# Substitutions at the interface of a nanobody with a Lactobacillus Panacea domain protein

A phenylalanine, projecting from a strand of the target into a cluster of nanobody side chains, was the most distinctive residue of the site. The target was the antitoxin SocA-like Panacea domain-containing protein from Lactobacillus, and the binder was a 117-residue nanobody (VHH). All structures and binding effects described here were computed, and experiments might show something different.

Target sequence: MAESLKTQEPIAVANFVINLANENKLSVTNLQLQKILFFLQGYTLDKYQVGIVNGSFSKWQYGPVQRNVYRTFRDNGASPITNEYSDAYFDELGQFKTQTPEMKSIDNNVRDVLKSLVLKLLRIPVWKLVDLTHKDPSWCNYKDEIMEYQASDYRNEEIESCFVNNEAELK

Starting nanobody: QLQLVESGGGLVQAGGSLRLSCTASGSTKGMGWFRQGPGKEREFVASISWDGGRIYYVDSVKGRFTISRDNAKNTLYLQMNSLKSEDTAVYYCAAIDIRGGKPSLHWGKGTRVTVSS

Folding the sequences together gives this model.
């Protein structure tokens, strides 16, 4: 009970990846970000029976996509993402506020393991990450549906299995 | 600099309706409407976040005014129904811009709304 992983807002997990990349002088593109989130989801489903991303992944031409994260960074195109996402708005009193989504209530030991995995994934060429997803049955068995924009989202079992099947390449 | 241009103000009889528009010269984060009546301080009217997930109204306009935005056109709207004489004011568009991670607040020049009895 005390060791269960709590799911996180998708943009909060994305910001964790972006900030870690910046701290280590690495770059991350929207395409890379999607694959890293997908493999983090698979890892956490396997290890903790709960996915870290509170949201589903879609099967697209270049592999798995978290739609909310994709839309948030769409204006970057193919360019590296240089800043975490922050929102700014007027509250109910008309006062200016900002909000930067962050991961919350995660044990430091879990956070350190996720950090280590993200750093390894950031150093894998994005074409390799795409290739690993394309060769997995969770994508290749649905290729016709994917190209027709009719594929269902990934099931949790598929996400977990894709990570486990590729664990030697990802660690 | 981000430019905000309001339109749609005018003279209207009590009980009538007006629709205000505000077009921004570029993309923005949150946007809102403020107003300043004769001899009064500027007050908050309504606001909407970039994705529309946060919408707020001052109590005096709830149920009568509807804020919306069209991000493809960089345009903010305020539909004002059941107008009352106390709604007479200059209405200002406000927008928040984040460039290089620094938020900044921008204002339009205002559009006058006069509600006659």
């Amino acid at each position: 009970m005390a060791e269960s992983l709590k799911t996180q807002e998708p943009i909060a997990v994305a910001n964790f990846v972006i900030n870690l990349a910046n701290e280590n002088k690495l770059s991350v593109t929207n395409l890379q970000l999607q694959k890293i989130l997908f493999f983090l989801q698979g890892y956490t489903l396997d290890k903790y029976q709960v996915g870290i991303v509170n949201g589903s992944f879609s099967k697209w031409q270049y592999g798995p996509v978290q739609r909310n994260v994709y839309r948030t960074f769409r204006d970057n195109g193919a360019s590296p993402i240089t800043n975490e996402y922050s929102d700014a708005y007027f509250d109910e009193l008309g006062q200016f506020k900002t909000q930067t989504p962050e991961m919350k209530s995660i044990d430091n030991n879990v956070r350190d393991v996720l950090k280590s995995l993200v750093l390894k994934l950031l150093r894998i060429p994005v074409w390799k990450l795409v290739d690993l997803t394309h060769k997995d049955p969770s994508w290749c068995n649905y290729k016709d549906e994917i190209m027709e924009y009719q594929a269902s989202d990934y099931r949790n079992e598929e996400i977990e299995s894709c990570f486990v099947n590729n664990e030697a390449e990802l660690k | 600099q981000l430019q905000l241009v309001e339109s749609g103000g005018g003279l209207v009889q009590a009980g009538g309706s007006l629709r205000l528009s505000c077009t921004a010269s570029g993309s923005t984060k949150g946007m809102g409407w403020f107003r300043q009546g004769p001899g009064k301080e500027r007050e908050f009217v309504a606001s909407i976040s970039w994705d529309g997930g946060r919408i707020y109204y001052v109590d005096s306009v709830k149920g009568r005014f509807t804020i919306s935005r069209d991000n493809a056109k960089n345009t903010l709207y305020l539909q004002m129904n059941s107008l009352k004489s106390e709604d007479t004011a200059v209405y200002y568009c406000a927008a928040i811009d984040i460039r290089g991670g620094k938020p900044s607040l921008h204002w339009g020049k205002g559009t006058r709304v006069t509600v006659s009895s």

Residues were numbered sequentially, not by an antibody scheme. In the starting model, target F90 lay against binder F34, S47, Y56, A94, I96 and L105. Each variant was made from, and compared with, the best design at that point, called the parent.

## Binder residues along the F90 strand

For the K29→N + Y56→W variant, the interface with the target was predicted to bind worse. Binder K29 had hydrogen-bonded to the backbone of target S86 and rested on A88, whereas the shorter asparagine only grazed this stretch. Binder W56 kept the tyrosine's contacts with target D91 and E92 but lost F90. Either loss could have been responsible.

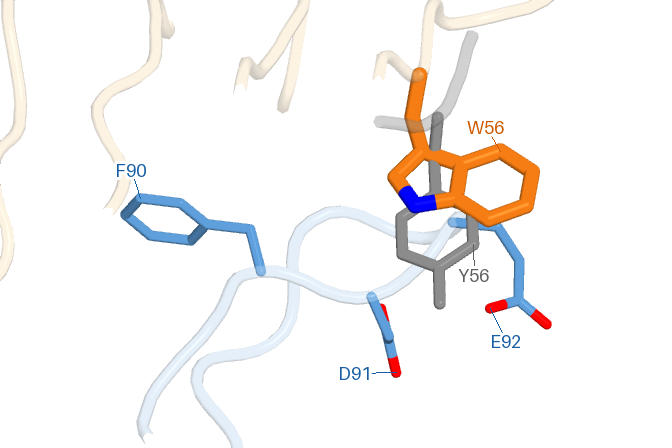
Y56→W beside target F90, D91 and E92, with the old side chain in gray, the new one in orange and target residues in blue. Each close-up shows one of several predicted models, with close polar atoms joined by dashes; a bond that most other predictions lack is treated as absent in the text.

Our calculations indicated that G30→T disfavored complex formation. Binder G30 had formed a main-chain hydrogen bond with target A88. Threonine touched target F90 instead, and contacts shifted as far away as binder F34 and F44. Its β-branched side chain may have fitted poorly where the two backbones met.

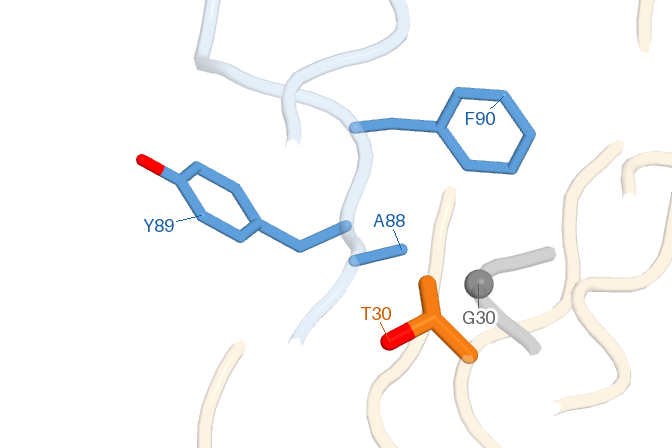
G30→T beside target A88, Y89 and F90.

The R54→E + Y56→N + I96→F variant was expected to leave the nanobody less able to bind. Binder R54 had formed a salt bridge with target D87, lain against Y89 and hydrogen-bonded to Q99, and glutamate did none of this. Binder N56 gained a hydrogen bond to the target F90 backbone, while the new phenylalanine kept the partners of I96. Charge reversal near D87 was a plausible cause, although it was not isolated.

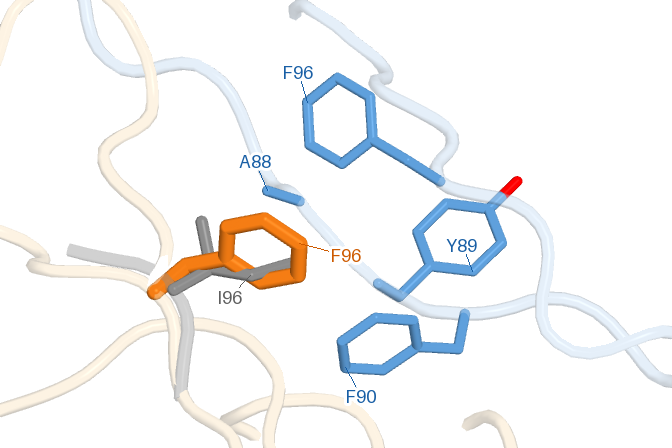
I96→F with target A88, Y89, F90 and F96, the parent binder superimposed on the new pose.

Binding was evaluated for G30→L + R54→E, which greatly hurt it in the model. No reliable complex emerged, so new contacts could not be assigned. Leucine may have crowded the backbone pairing with target A88, compounding the removal of the salt bridge to D87.

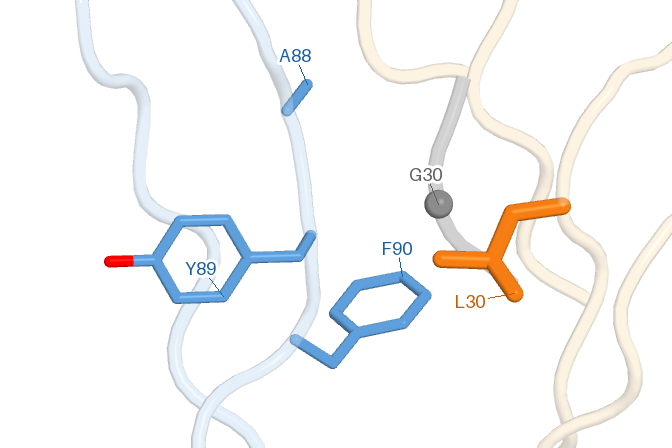
G30→L beside target A88, Y89 and F90.

Put simply, K29→L + S49→W + L105→W was predicted to make the nanobody stick far less tightly. It could not be placed on the target with confidence. Leucine could not supply the side-chain hydrogen bond of binder K29 to target S86. The tryptophans may have been too bulky where binder S49 had skimmed target D87 and Y89 and binder L105 had met F90.

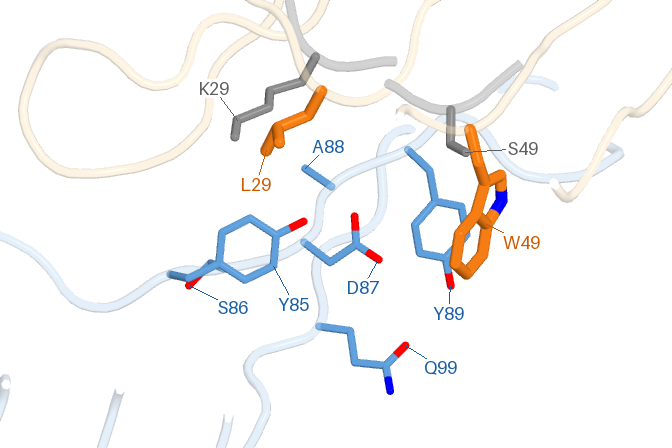
K29→L and S49→W with target Y85 through Y89 and Q99.

For the W50→R variant, the modelled interface bound better. Binder W50 had only brushed target Y85 and D87, and arginine made no lasting contact. Elsewhere, binder P103 gained target T98 while binder I98 lost target A88. These shifts did not clearly explain the gain, though a positive charge may have suited the acidic surface nearby. This variant became the parent.

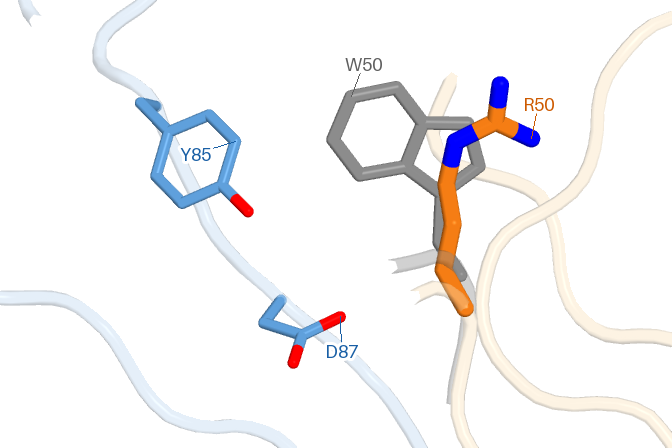
W50→R near target Y85 and D87.

## The F90 strand and the adjoining loop and helix

Our calculations indicated that G30→D + G100→Y + S104→G favored complex formation. Binder D30 exchanged the glycine's bond to target A88 for a hydrogen bond to the F90 backbone and packing against Y89 and F90. Where binder G100 had scarcely reached target N83, Y100 bonded to it through the main chain and lay against helix residues D75 and N76. Binder G104 lightly touched target F96.

Binder K29 also switched to a salt bridge with target D87, and binder R54 gained a bond to the F90 backbone. The wider footprint and new polar contacts probably helped, but no single substitution could be credited. All three were carried forward.

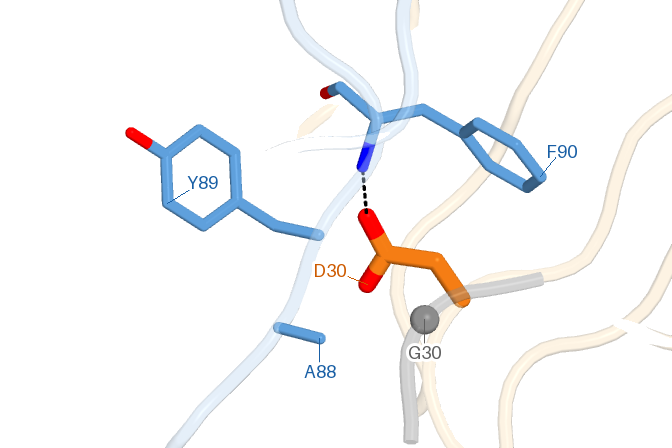
G30→D beside target A88, Y89 and F90.

The Y56→R + L105→A variant was predicted to leave the nanobody much less able to bind. Binder R56 bonded to the target F90 backbone and kept E92, but lost the tyrosine's contact with D91, while binder R54 lost its own bond to F90. Binder A105 still touched target F96 but, unlike leucine, fell short of F90. Poorer burial of that ring may have contributed.

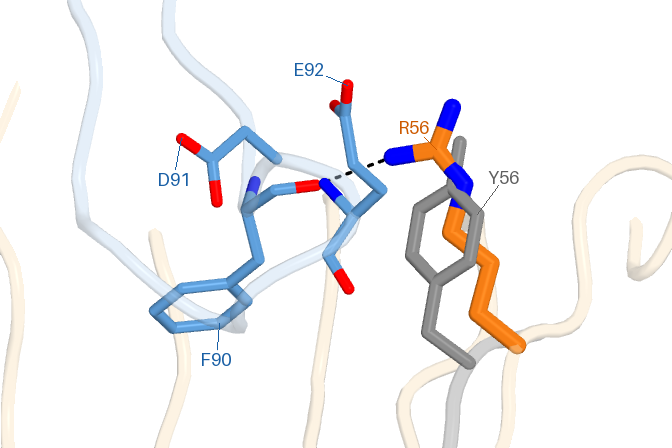
Y56→R beside target F90, D91 and E92.

Binding was computed for P103→S, which hurt it severely. The binder proline had nestled against target S86, A88 and T98, whereas serine held no stable contact. Binder I98 also lost target Y85 and D87, and binder Y100 lost target D75. This suggested that the rigid ring both supplied packing and shaped the nanobody's third binding loop, CDR3.

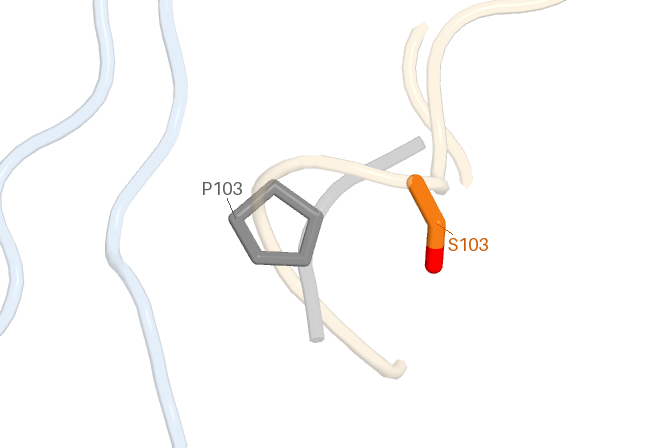
P103→S, with the parent binder superimposed on the new pose and no target residue close enough to draw.

In short, I96→E + K102→Y made the nanobody stick far less tightly in the calculations, which gave no dependable pose. Binder I96 had sat among target A88, Y89, F90 and F96, and binder K102 against target N83. Burying a carboxylate in that largely aromatic patch was probably costly, although the tyrosine could also have contributed.

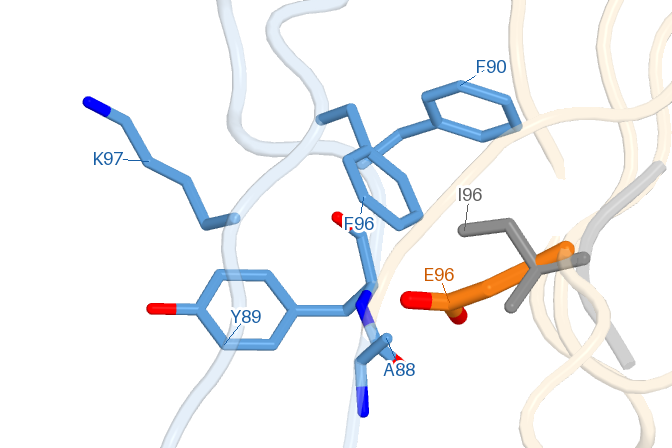
I96→E with target A88, Y89, F90, F96 and K97, the variant superimposed on the parent's pose.

For the D30→W + M31→I + I96→Y variant, predicted binding was far worse, and the arrangement of the complex was uncertain. Binder D30 and I96 had both pressed against target Y89 and F90, while binder M31 had only skimmed F90. Two large aromatic replacements may have overfilled the space along the strand.

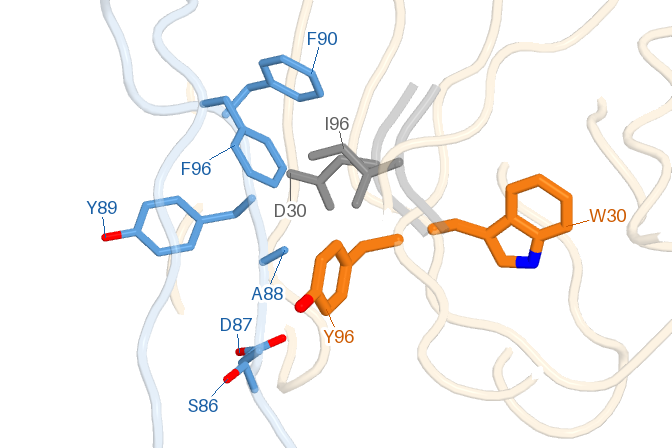
I96→Y and D30→W with target S86 through F90 and F96.

## The rim around target N83 and D87

Our calculations indicated that K29→G + K102→Q strongly disfavored complex formation. Glycine removed the salt bridge from binder K29 to target D87, while glutamine kept the lysine's contact with target N83. Binder I98 lost target Y85 and D87, and binder Y100 lost target N76, suggesting a looser fit of CDR3.

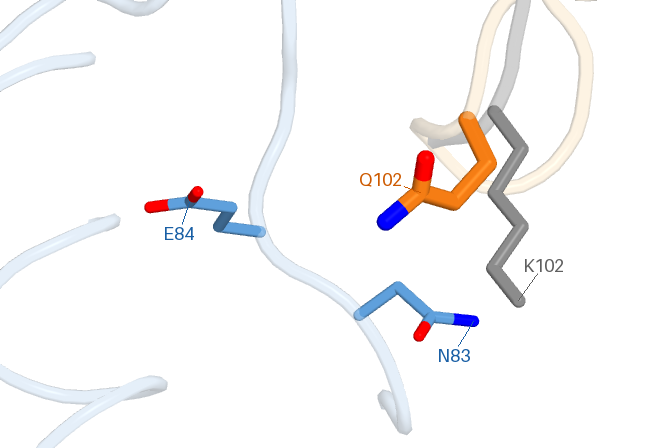
K102→Q beside target N83 and E84.

The K102→H variant was expected to leave the nanobody far less able to bind. Histidine rested on target N83 as lysine had, so the contacts did not explain the result. Lysine's charge or flexibility may have mattered near acidic target E84. Replacing binder K102 could therefore also have contributed to the earlier losses involving tyrosine and glutamine there.

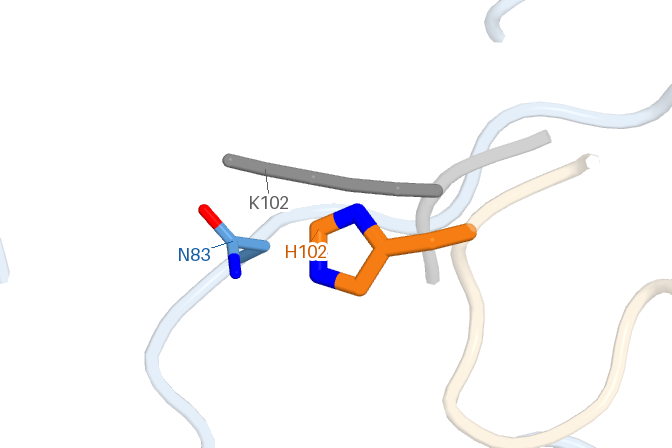
K102→H beside target N83.

Binding was modelled for K29→F + Y100→S, which hurt it. Binder F29 offered no steady contact in place of the salt bridge to target D87. Binder S100 only grazed target N76 and N83, giving up the tyrosine's helix packing and main-chain hydrogen bond, and binder K102 lost N83 as well. The effects of the two substitutions could not be separated.

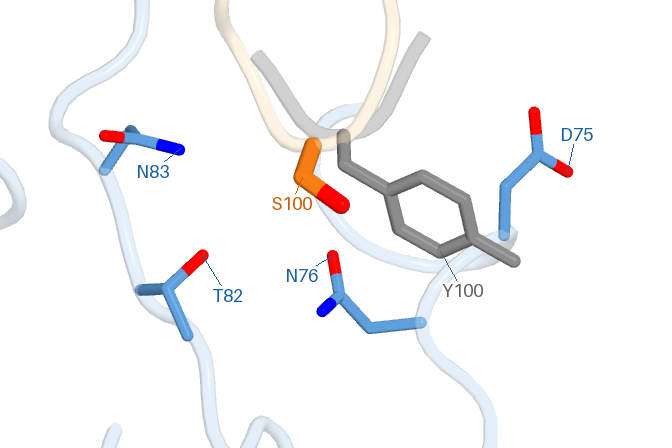
Y100→S with target D75, N76, T82 and N83.

Put simply, G53→S + D97→T was predicted to make the nanobody stick more tightly. Neither binder position engaged the target consistently before or after, so the contacts offered no explanation, though an indirect effect on loop shape or net charge was possible. Both substitutions entered the parent.

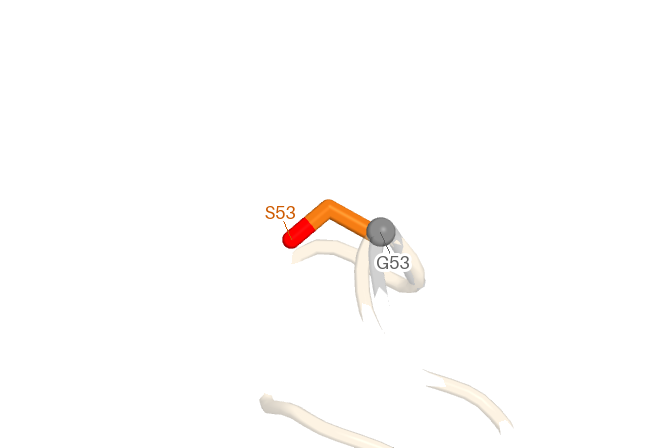
G53→S, with no target residue close enough to draw.

For the R99→H + G101→R variant, the interface was computed to bind far worse. Binder H99 lost the arginine's marginal contact with target D75. Binder R101 kept the glycine's main-chain bond to target S86, added packing against F73, E84 and Y85, and hydrogen-bonded to N76. These added contacts did not account for the decline, which may have reflected strain from replacing glycine or the loss of a positive charge near D75.

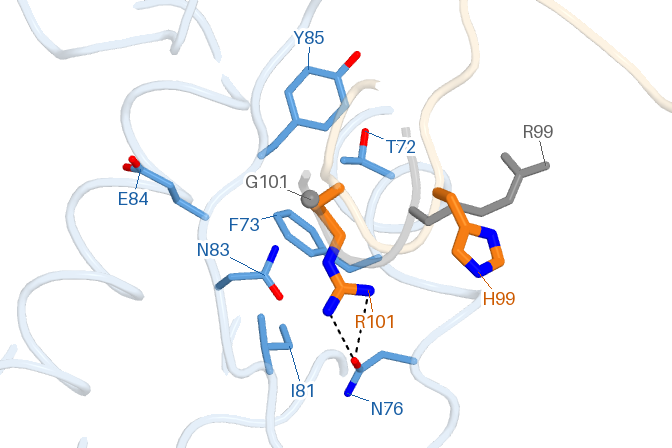
G101→R and R99→H with target T72, F73, N76, I81, N83, E84 and Y85.

## The interface as a whole

The best design carried G30→D + W50→R + G53→S + D97→T + G100→Y + S104→G, and its predicted binding was far better than that of the starting nanobody. Its interface was modelled with confidence.

Final nanobody: QLQLVESGGGLVQAGGSLRLSCTASGSTKDMGWFRQGPGKEREFVASISRDGSRIYYVDSVKGRFTISRDNAKNTLYLQMNSLKSEDTAVYYCAAITIRYGKPGLHWGKGTRVTVSS

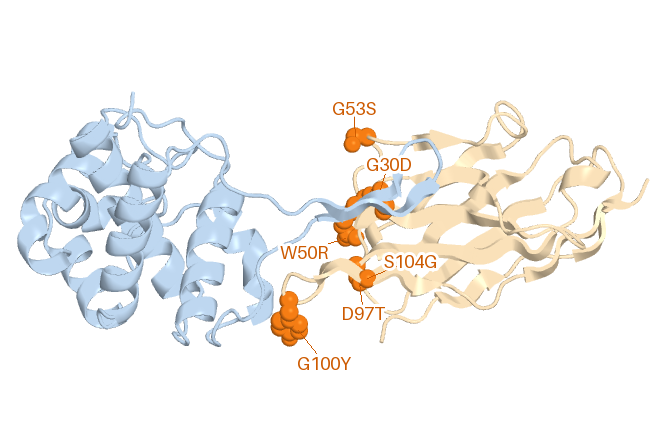
The final complex, with the target in pale blue, the binder in pale orange and side chains that differ from the start as orange spheres.

The predictions favored a binder that surrounded target F90 and its neighbors with hydrophobic side chains: aliphatic at I96 and L105, and aromatic at F34 and F44, with Y56 covering target D91 and E92. Polar contacts completed the hold on the strand, with binder D30 and R54 bonding to the F90 backbone and binder K29 pairing with target D87. In CDR3, the favored arrangement placed I98 on target Y85 and D87, an aromatic Y100 on the helix, and G101 against the target S86 backbone. Single substitutions gave the clearest support to binder P103, K102 and R50, and argued against threonine at position 30.

Combined substitutions suggested, less directly, avoiding acidic residues at binder positions 54 and 96, bulky residues at 30, large changes in size at 105, and loss of the lysine at 29. Extra contacts alone did not ensure better predicted binding: the models favored side chains that fitted closely along the strand and preserved the seating of CDR3.